# Fitting a nanobody to an Imm63 family immunity protein

A surface that mixes charged and hydrophobic side chains poses an awkward problem: a binder has to cover the greasy parts without stripping water from charges it cannot pair. Here that surface belongs to an Imm63 family immunity protein from an unclassified Fictibacillus, and the binder is a nanobody. Every structure and binding effect described is computed, not measured.

Target: MDKESLESIKKVVDHYAKLINVHTYHLTYGFSKDFAIPHIEVDETGYHYAIVERGVELKRLTTTDLNELLFAIFDGITYETALKYEVENRVENQDSRIISFKKQEELLGVINEKWRMKQELYHKEILKRSPYKRRTGNEGIS

Starting nanobody: EVQLVESGGGVVQPGGSLRLSCVASRILFYLSYLAWYRQTPGNQRDWLATIMRFGTTDYADSVKGRFTVSRDNAKNTVYLQMNSLRPEDTALYYCRDEYYGYWGQGTLVTVSS

The predicted pose of the binder on its target:
Amino acid sequence: MDKESLESIKKVVDHYAKLINVHTYHLTYGFSKDFAIPHIEVDETGYHYAIVERGVELKRLTTTDLNELLFAIFDGITYETALKYEVENRVENQDSRIISFKKQEELLGVINEKWRMKQELYHKEILKRSPYKRRTGNEGIS
Amino acid sequence: EVQLVESGGGVVQPGGSLRLSCVASRILFYLSYLAWYRQTPGNQRDWLATIMRFGTTDYADSVKGRFTVSRDNAKNTVYLQMNSLRPEDTALYYCRDEYYGYWGQGTLVTVSS
Repeated sequence: MDKESLESIKKVVDHYAKLINVHTYHLTYGFSKDFAIPHIEVDETGYHYAIVERGVELKRLTTTDLNELLFAIFDGITYETALKYEVENRVENQDSRIISFKKQEELLGVINEKWRMKQELYHKEILKRSPYKRRTGNEGIS
Repeated sequence: EVQLVESGGGVVQPGGSLRLSCVASRILFYLSYLAWYRQTPGNQRDWLATIMRFGTTDYADSVKGRFTVSRDNAKNTVYLQMNSLRPEDTALYYCRDEYYGYWGQGTLVTVSS
């Protein structure tokens, strides 16, 4: 019976969010706001990270490992933050993922170096299937 | 394996409207960041609009106020509502998954009298 309360989880999340200077306005504890906003539940089966839109559950992660819960939360937060960062720092004719993948990895690494390494490995797997390509205005570019 | 299919293109008079759709398959966790681009012959693909999984949107200056992007995550679909169309909006319109880097095949929009 060593599960953390919603209040304790919120304190940890707020602390980590400050480390990377991000807001957590799109995360709720104990209830769903719908609209694809993630929320956290804790019950006898463990921690839950869930996303609901128009009454349909799009995702539910259930775990007894607080670190897995926290990673799911910050994977989502840093993903969105990194994509906003890429748009603001866009390099013409460059694959957007060069900036966004690096930024997400850096943000996660500020919180937890193992999280950075995990995401870096996942990004490498993505790139094996979809290597970087220049963004171009010409159909003939591969 | 991600697949993106655009639809809704066609021929329309100046001042008219069209609604484009982009249906994504096999990318449930990738629905968070989809974008619309367009391309005219001999030019680079130009970014038009982005929508994030929580509904945050951003637009290129050239289309702000005329184009609206929206999403329905339960249907894996992103929409581009295009109003007050101009001949300069004639282009091949693409949907892109900004995380995995996949493009759709495009849908042609022609604005002419």

Numbering runs sequentially along each chain and follows no antibody scheme. Each design makes its swaps in the template, the best nanobody so far.

## CDR3 and CDR2 against the helices

The first design changes Tyr99 to His and Gly101 to Tyr. Tyr99 lies among target Tyr79, Phe101, Tyr122, His123 and Ile126, hydrogen bonding to Gln119 and His123, while Gly101 grazes target Arg97 and Ser130. The predicted loss is large. No reliable binding geometry emerges, so lost ring packing cannot be told apart from crowding at position 101.

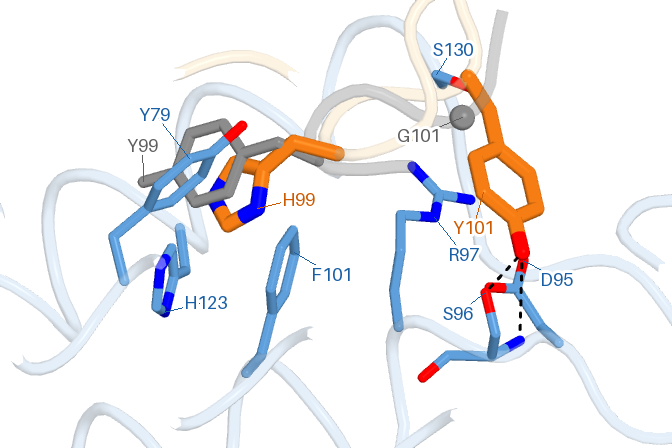
Tyr99 to His and Gly101 to Tyr near target Tyr79, Arg97 and His123, with old side chains gray, new ones orange and target residues blue. Only one of the repeated predictions is pictured each time, with dashes for its possible hydrogen bonds; the description keeps to bonds found in a majority of the models.

Again from the start, Leu28 goes to Asp in CDR1 and Met52 to Leu in CDR2. Leu28 has no consistent partner, and Met52 rests on target Glu80 and Lys84. The modelled interaction gets stronger, and this becomes the template. Leu52 meets target Leu83 and Lys84, while Asp28 remains unpaired. Leucine against leucine is plausibly the better match, but neither swap is tested alone.

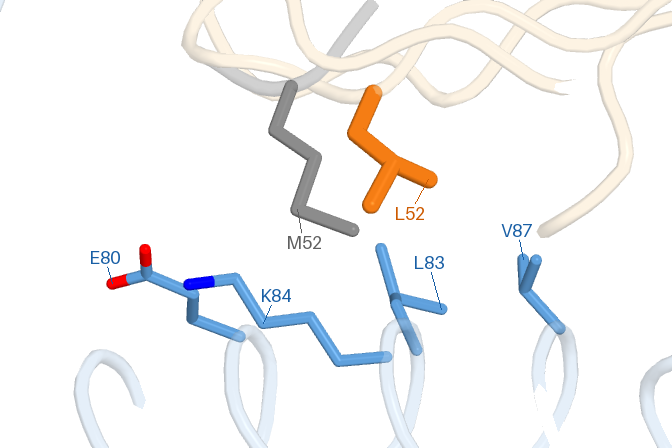
Met52 to Leu beside target Glu80, Leu83 and Lys84.

Next comes Tyr99 to Gln, replacing the ring that sits in the target's aromatic cluster. Predicted affinity is lower. Gln99 hydrogen bonds to target Tyr79 and touches Phe101, but no longer reaches Tyr122, His123 or Ile126. A slender amide probably cannot fill the space as a ring does, and the template keeps Tyr99.

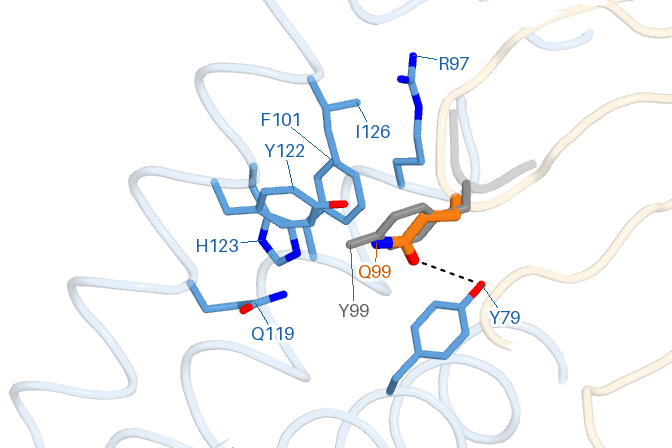
Tyr99 to Gln among target Tyr79, Phe101, Tyr122 and His123.

## CDR1 and CDR2 around target Glu80 and Leu83

One design pairs Tyr33 to Leu with Leu52 to Ile. Both old residues contact target Leu83, and Leu52 also reaches Lys84. The pair is predicted to destabilize the complex. Leu33 only brushes target Tyr79, and Ile52 keeps Leu83 but loses Lys84, suggesting thinner coverage of this helix.

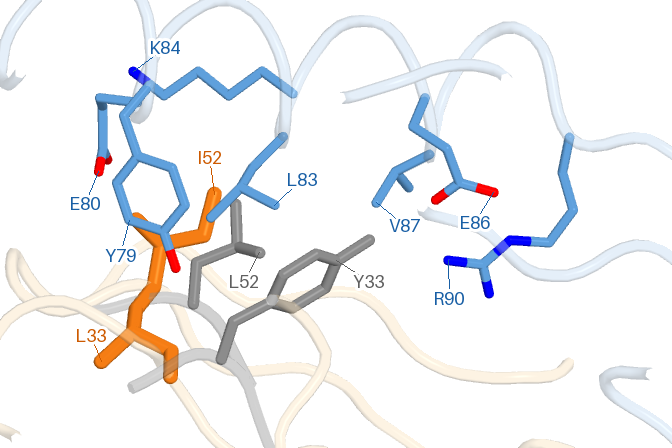
Tyr33 to Leu and Leu52 to Ile near target Tyr79, Leu83 and Lys84.

Tyr33 to Leu is then made alone, at the same contact with target Leu83. The result is a predicted loss. Leu33 still touches that leucine, so the contacts do not readily explain it; the broader face of a ring may matter.

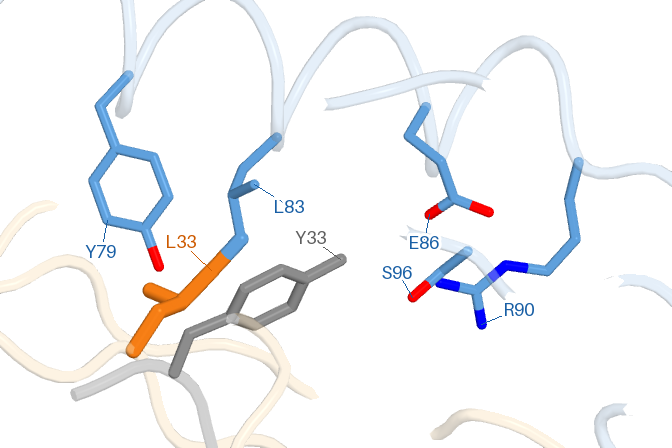
Tyr33 to Leu with target Tyr79, Leu83 and Glu86.

Another design combines Tyr33 to Ser with Phe54 to Tyr. Tyr33 leans on target Leu83, and Phe54 on target His26, Ile37 and Glu80. Predicted affinity is essentially unchanged, and the template stays. Ser33 retains its partner, while Tyr54 adds target Ala36 and Pro38. The swaps could both be neutral, or they could cancel.

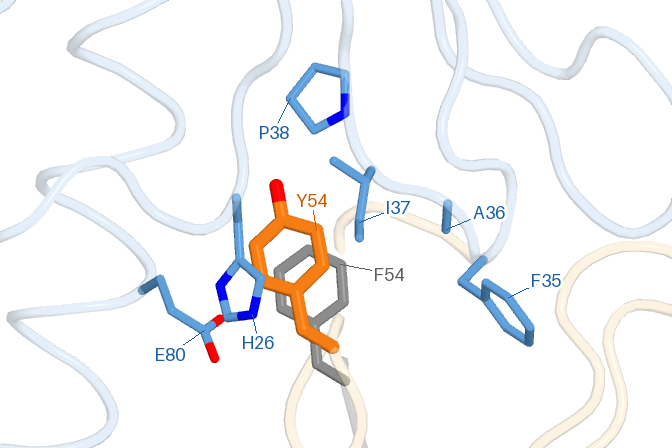
Phe54 to Tyr beside target His26, Ala36, Ile37, Pro38 and Glu80.

Phe54 to Ser changes that same contact with target His26, Ile37 and Glu80. The modelled interaction gets weaker. Ser54 only skims Glu80, and the binder's CDR1 loses contacts too. This largely hydrophobic target loop seems to need a sizeable side chain against it, so Phe54 remains.

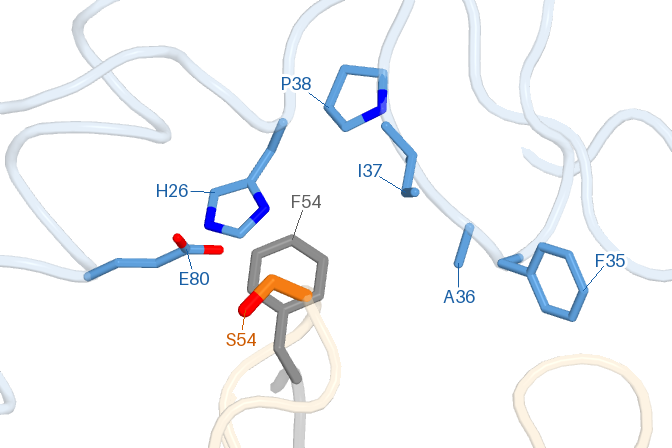
Phe54 to Ser with target His26, Ile37 and Glu80.

## The target's strands and the flank of CDR2

In CDR1, Tyr30 to Val replaces a ring lying on the target's strand residues Ile51 and Leu58. There is a predicted gain, and Val30 joins the template. It keeps Leu58 and trades Ile51 for target Ala36, although binder Leu31 loses a backbone hydrogen bond to target Tyr79. A compact aliphatic group may simply fit better among these aliphatic neighbours.

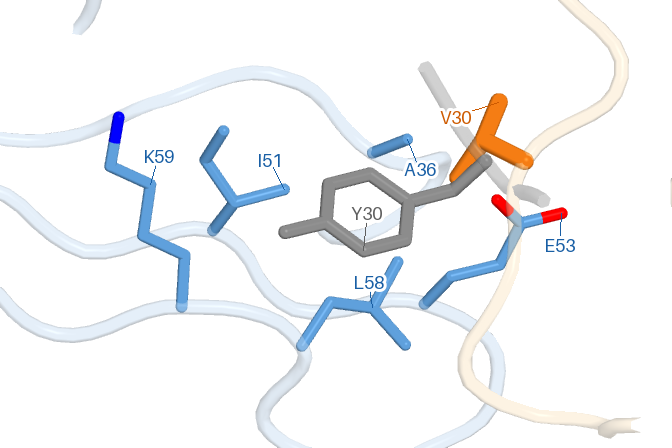
Tyr30 to Val among target Ala36, Ile51 and Leu58.

Asp58 to Ser alters a CDR2 residue in glancing contact with target Val87. The modelled interaction holds about steady, and the swap is not kept. Ser58 is just as peripheral, which probably explains why removing the charge matters little.

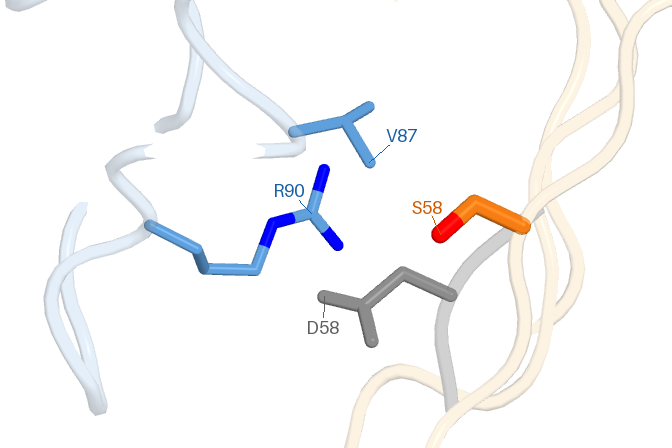
Asp58 to Ser near target Val87 and Arg90.

## Along the target helix from Tyr79 to Val87

Tyr33 to Leu now comes with Gly101 to Lys. Tyr33 sits against target Leu83, and Gly101 lies at the edge of target Arg97 and Ser130. Predicted affinity is far lower, and the nanobody cannot be placed with confidence. A lysine near Arg97 could bring crowding and repulsion, but Leu33 carries a cost on the earlier template, so the blame may be shared.

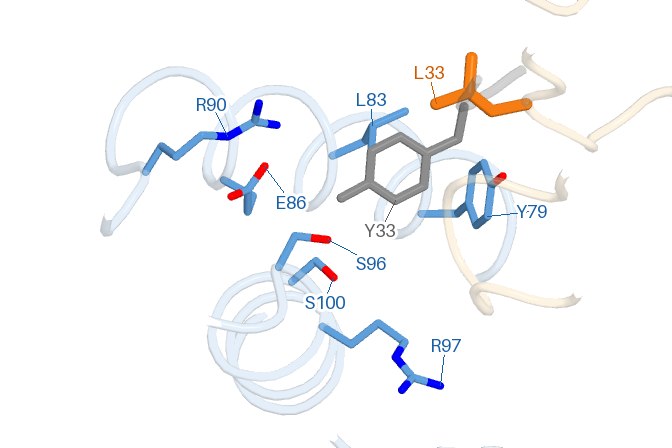
Tyr33 to Leu near target Tyr79, Leu83 and Arg97.

Tyr33 to Ser, by itself, again changes the side chain facing target Leu83. It is predicted to destabilize the complex. The contact survives, yet serine, like leucine, apparently cannot stand in for the ring. This hints that Tyr54 compensates in the earlier pair, though the templates differ.

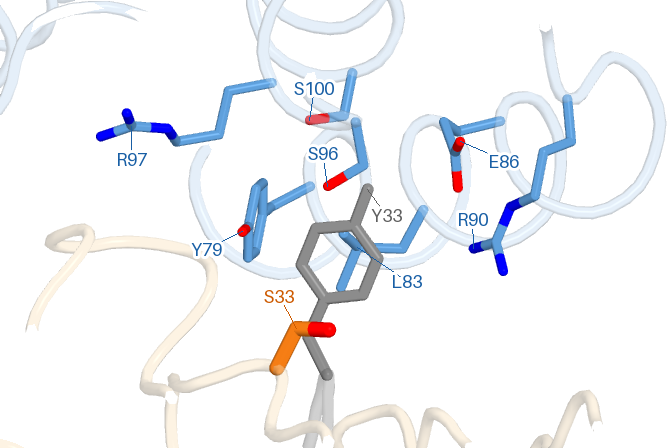
Tyr33 to Ser beside target Tyr79 and Leu83.

Arg53 to Asp reverses a CDR2 charge that lightly touches target Ala36 and Glu80. The modelled interaction gets much weaker. Asp53 finds no lasting partner, and binder Phe54 loses target His26. With target Glu80 nearby, repulsion between carboxylates is a reasonable explanation, since charges interact even without close packing.

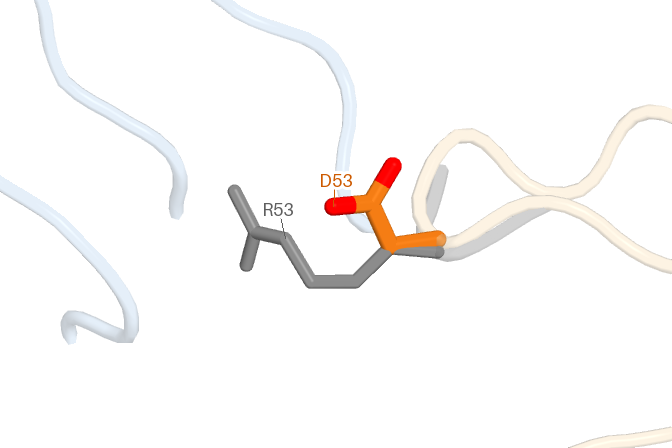
Arg53 to Asp, with the old binder overlaid on the new pose and no target residues drawn.

Also in CDR2, Thr50 to Asp is combined with Leu52 to Trp. Thr50 just reaches target Arg90, while Leu52 covers target Leu83 and Lys84. A large predicted loss follows, leaving the template as it is. Trp52 keeps both partners, but Asp50 forms no salt bridge, and binder Trp47 loses its contact with Arg90. An unpaired charge, excess bulk or both could be responsible.

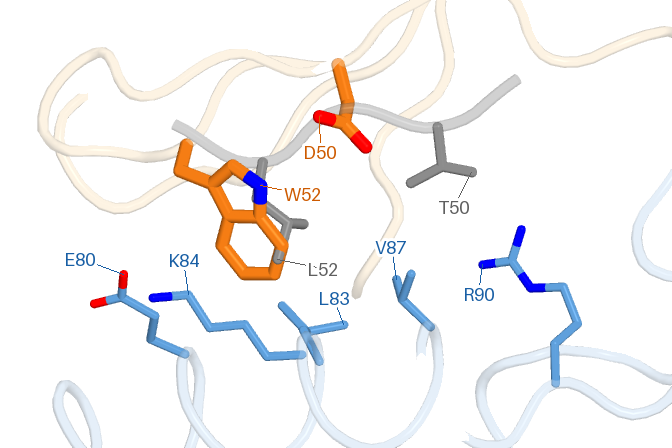
Thr50 to Asp and Leu52 to Trp along target Leu83, Lys84 and Arg90.

## CDR3 around target Asp95 to Arg97

The next design changes Arg96 to Tyr and Tyr100 to His. Arg96 forms a salt bridge with target Asp95, touches Lys133 and sits near the like-charged Arg97. Tyr100 hydrogen bonds to target Tyr122 and rests on Ile126. Together the swaps are predicted to destabilize the complex severely. Tyr96 hardly meets Asp95, and His100 makes only backbone hydrogen bonds, to target Arg97 and Ser130. The lost ion pair and the lost tyrosine contacts may both contribute.

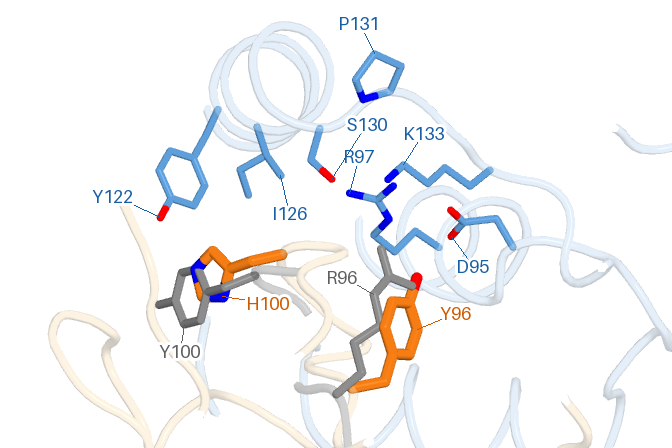
Arg96 to Tyr and Tyr100 to His among target Asp95, Arg97, Tyr122 and Ile126.

Glu98 to Leu replaces an acid in marginal contact with target Ser96 and Arg97. Predicted affinity is higher, and the swap enters the template. Leu98 settles against target Leu83 and makes a backbone hydrogen bond to Tyr79. The likely benefit is exchanging a poorly paired charge for hydrophobic packing.

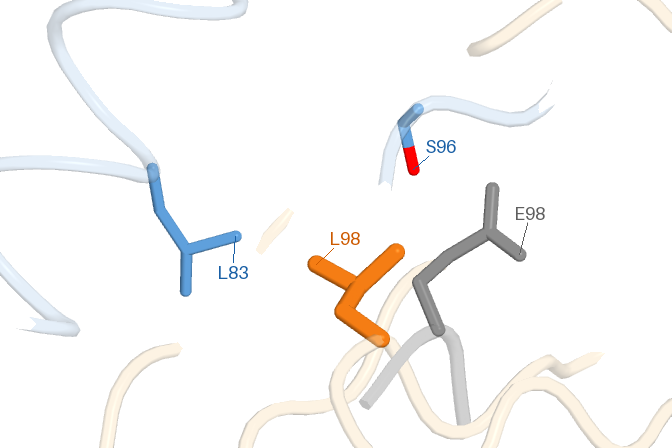
Glu98 to Leu beside target Leu83 and Ser96.

## The whole interface

That design is the best overall, carrying Leu28 to Asp, Tyr30 to Val, Met52 to Leu and Glu98 to Leu. Its interface is modelled with confidence, and its predicted gain over the start is large.

Final nanobody: EVQLVESGGGVVQPGGSLRLSCVASRIDFVLSYLAWYRQTPGNQRDWLATILRFGTTDYADSVKGRFTVSRDNAKNTVYLQMNSLRPEDTALYYCRDLYYGYWGQGTLVTVSS

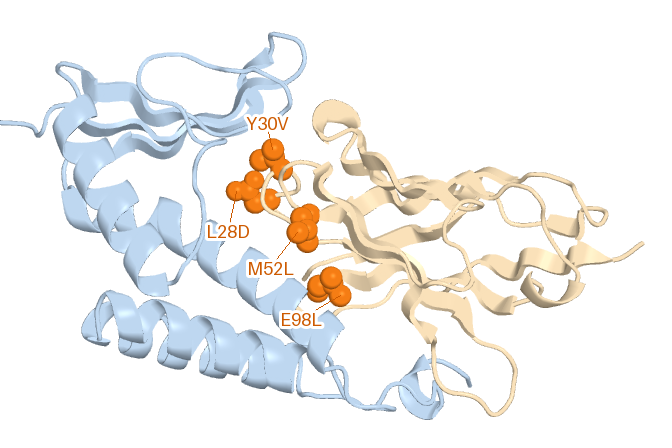
The final complex, with the target pale blue, the binder pale orange and side chains that differ from the start as orange spheres.

Some contacts shift in this model. Binder Asp28 now forms a salt bridge with target Lys59, binder Arg53 forms one with target Asp75, and binder Leu52 lies against target Glu80.

The predictions favor an interface built around CDR3: tyrosine at 99 in the target's aromatic cluster, leucine at 98 against target Leu83 and, though tested only together, arginine at 96 and tyrosine at 100. In the other binder loops they favor a compact hydrophobic side chain at 30, aromatic rings at 33 and 54, and a positive charge at 53, with Asp28 and Leu52 supported as a pair. They argue against smaller side chains at 33, 54 or 99 and against an acid at 53. On the less direct evidence of paired swaps, they also favor keeping glycine at 101 and avoiding Asp50 together with Trp52.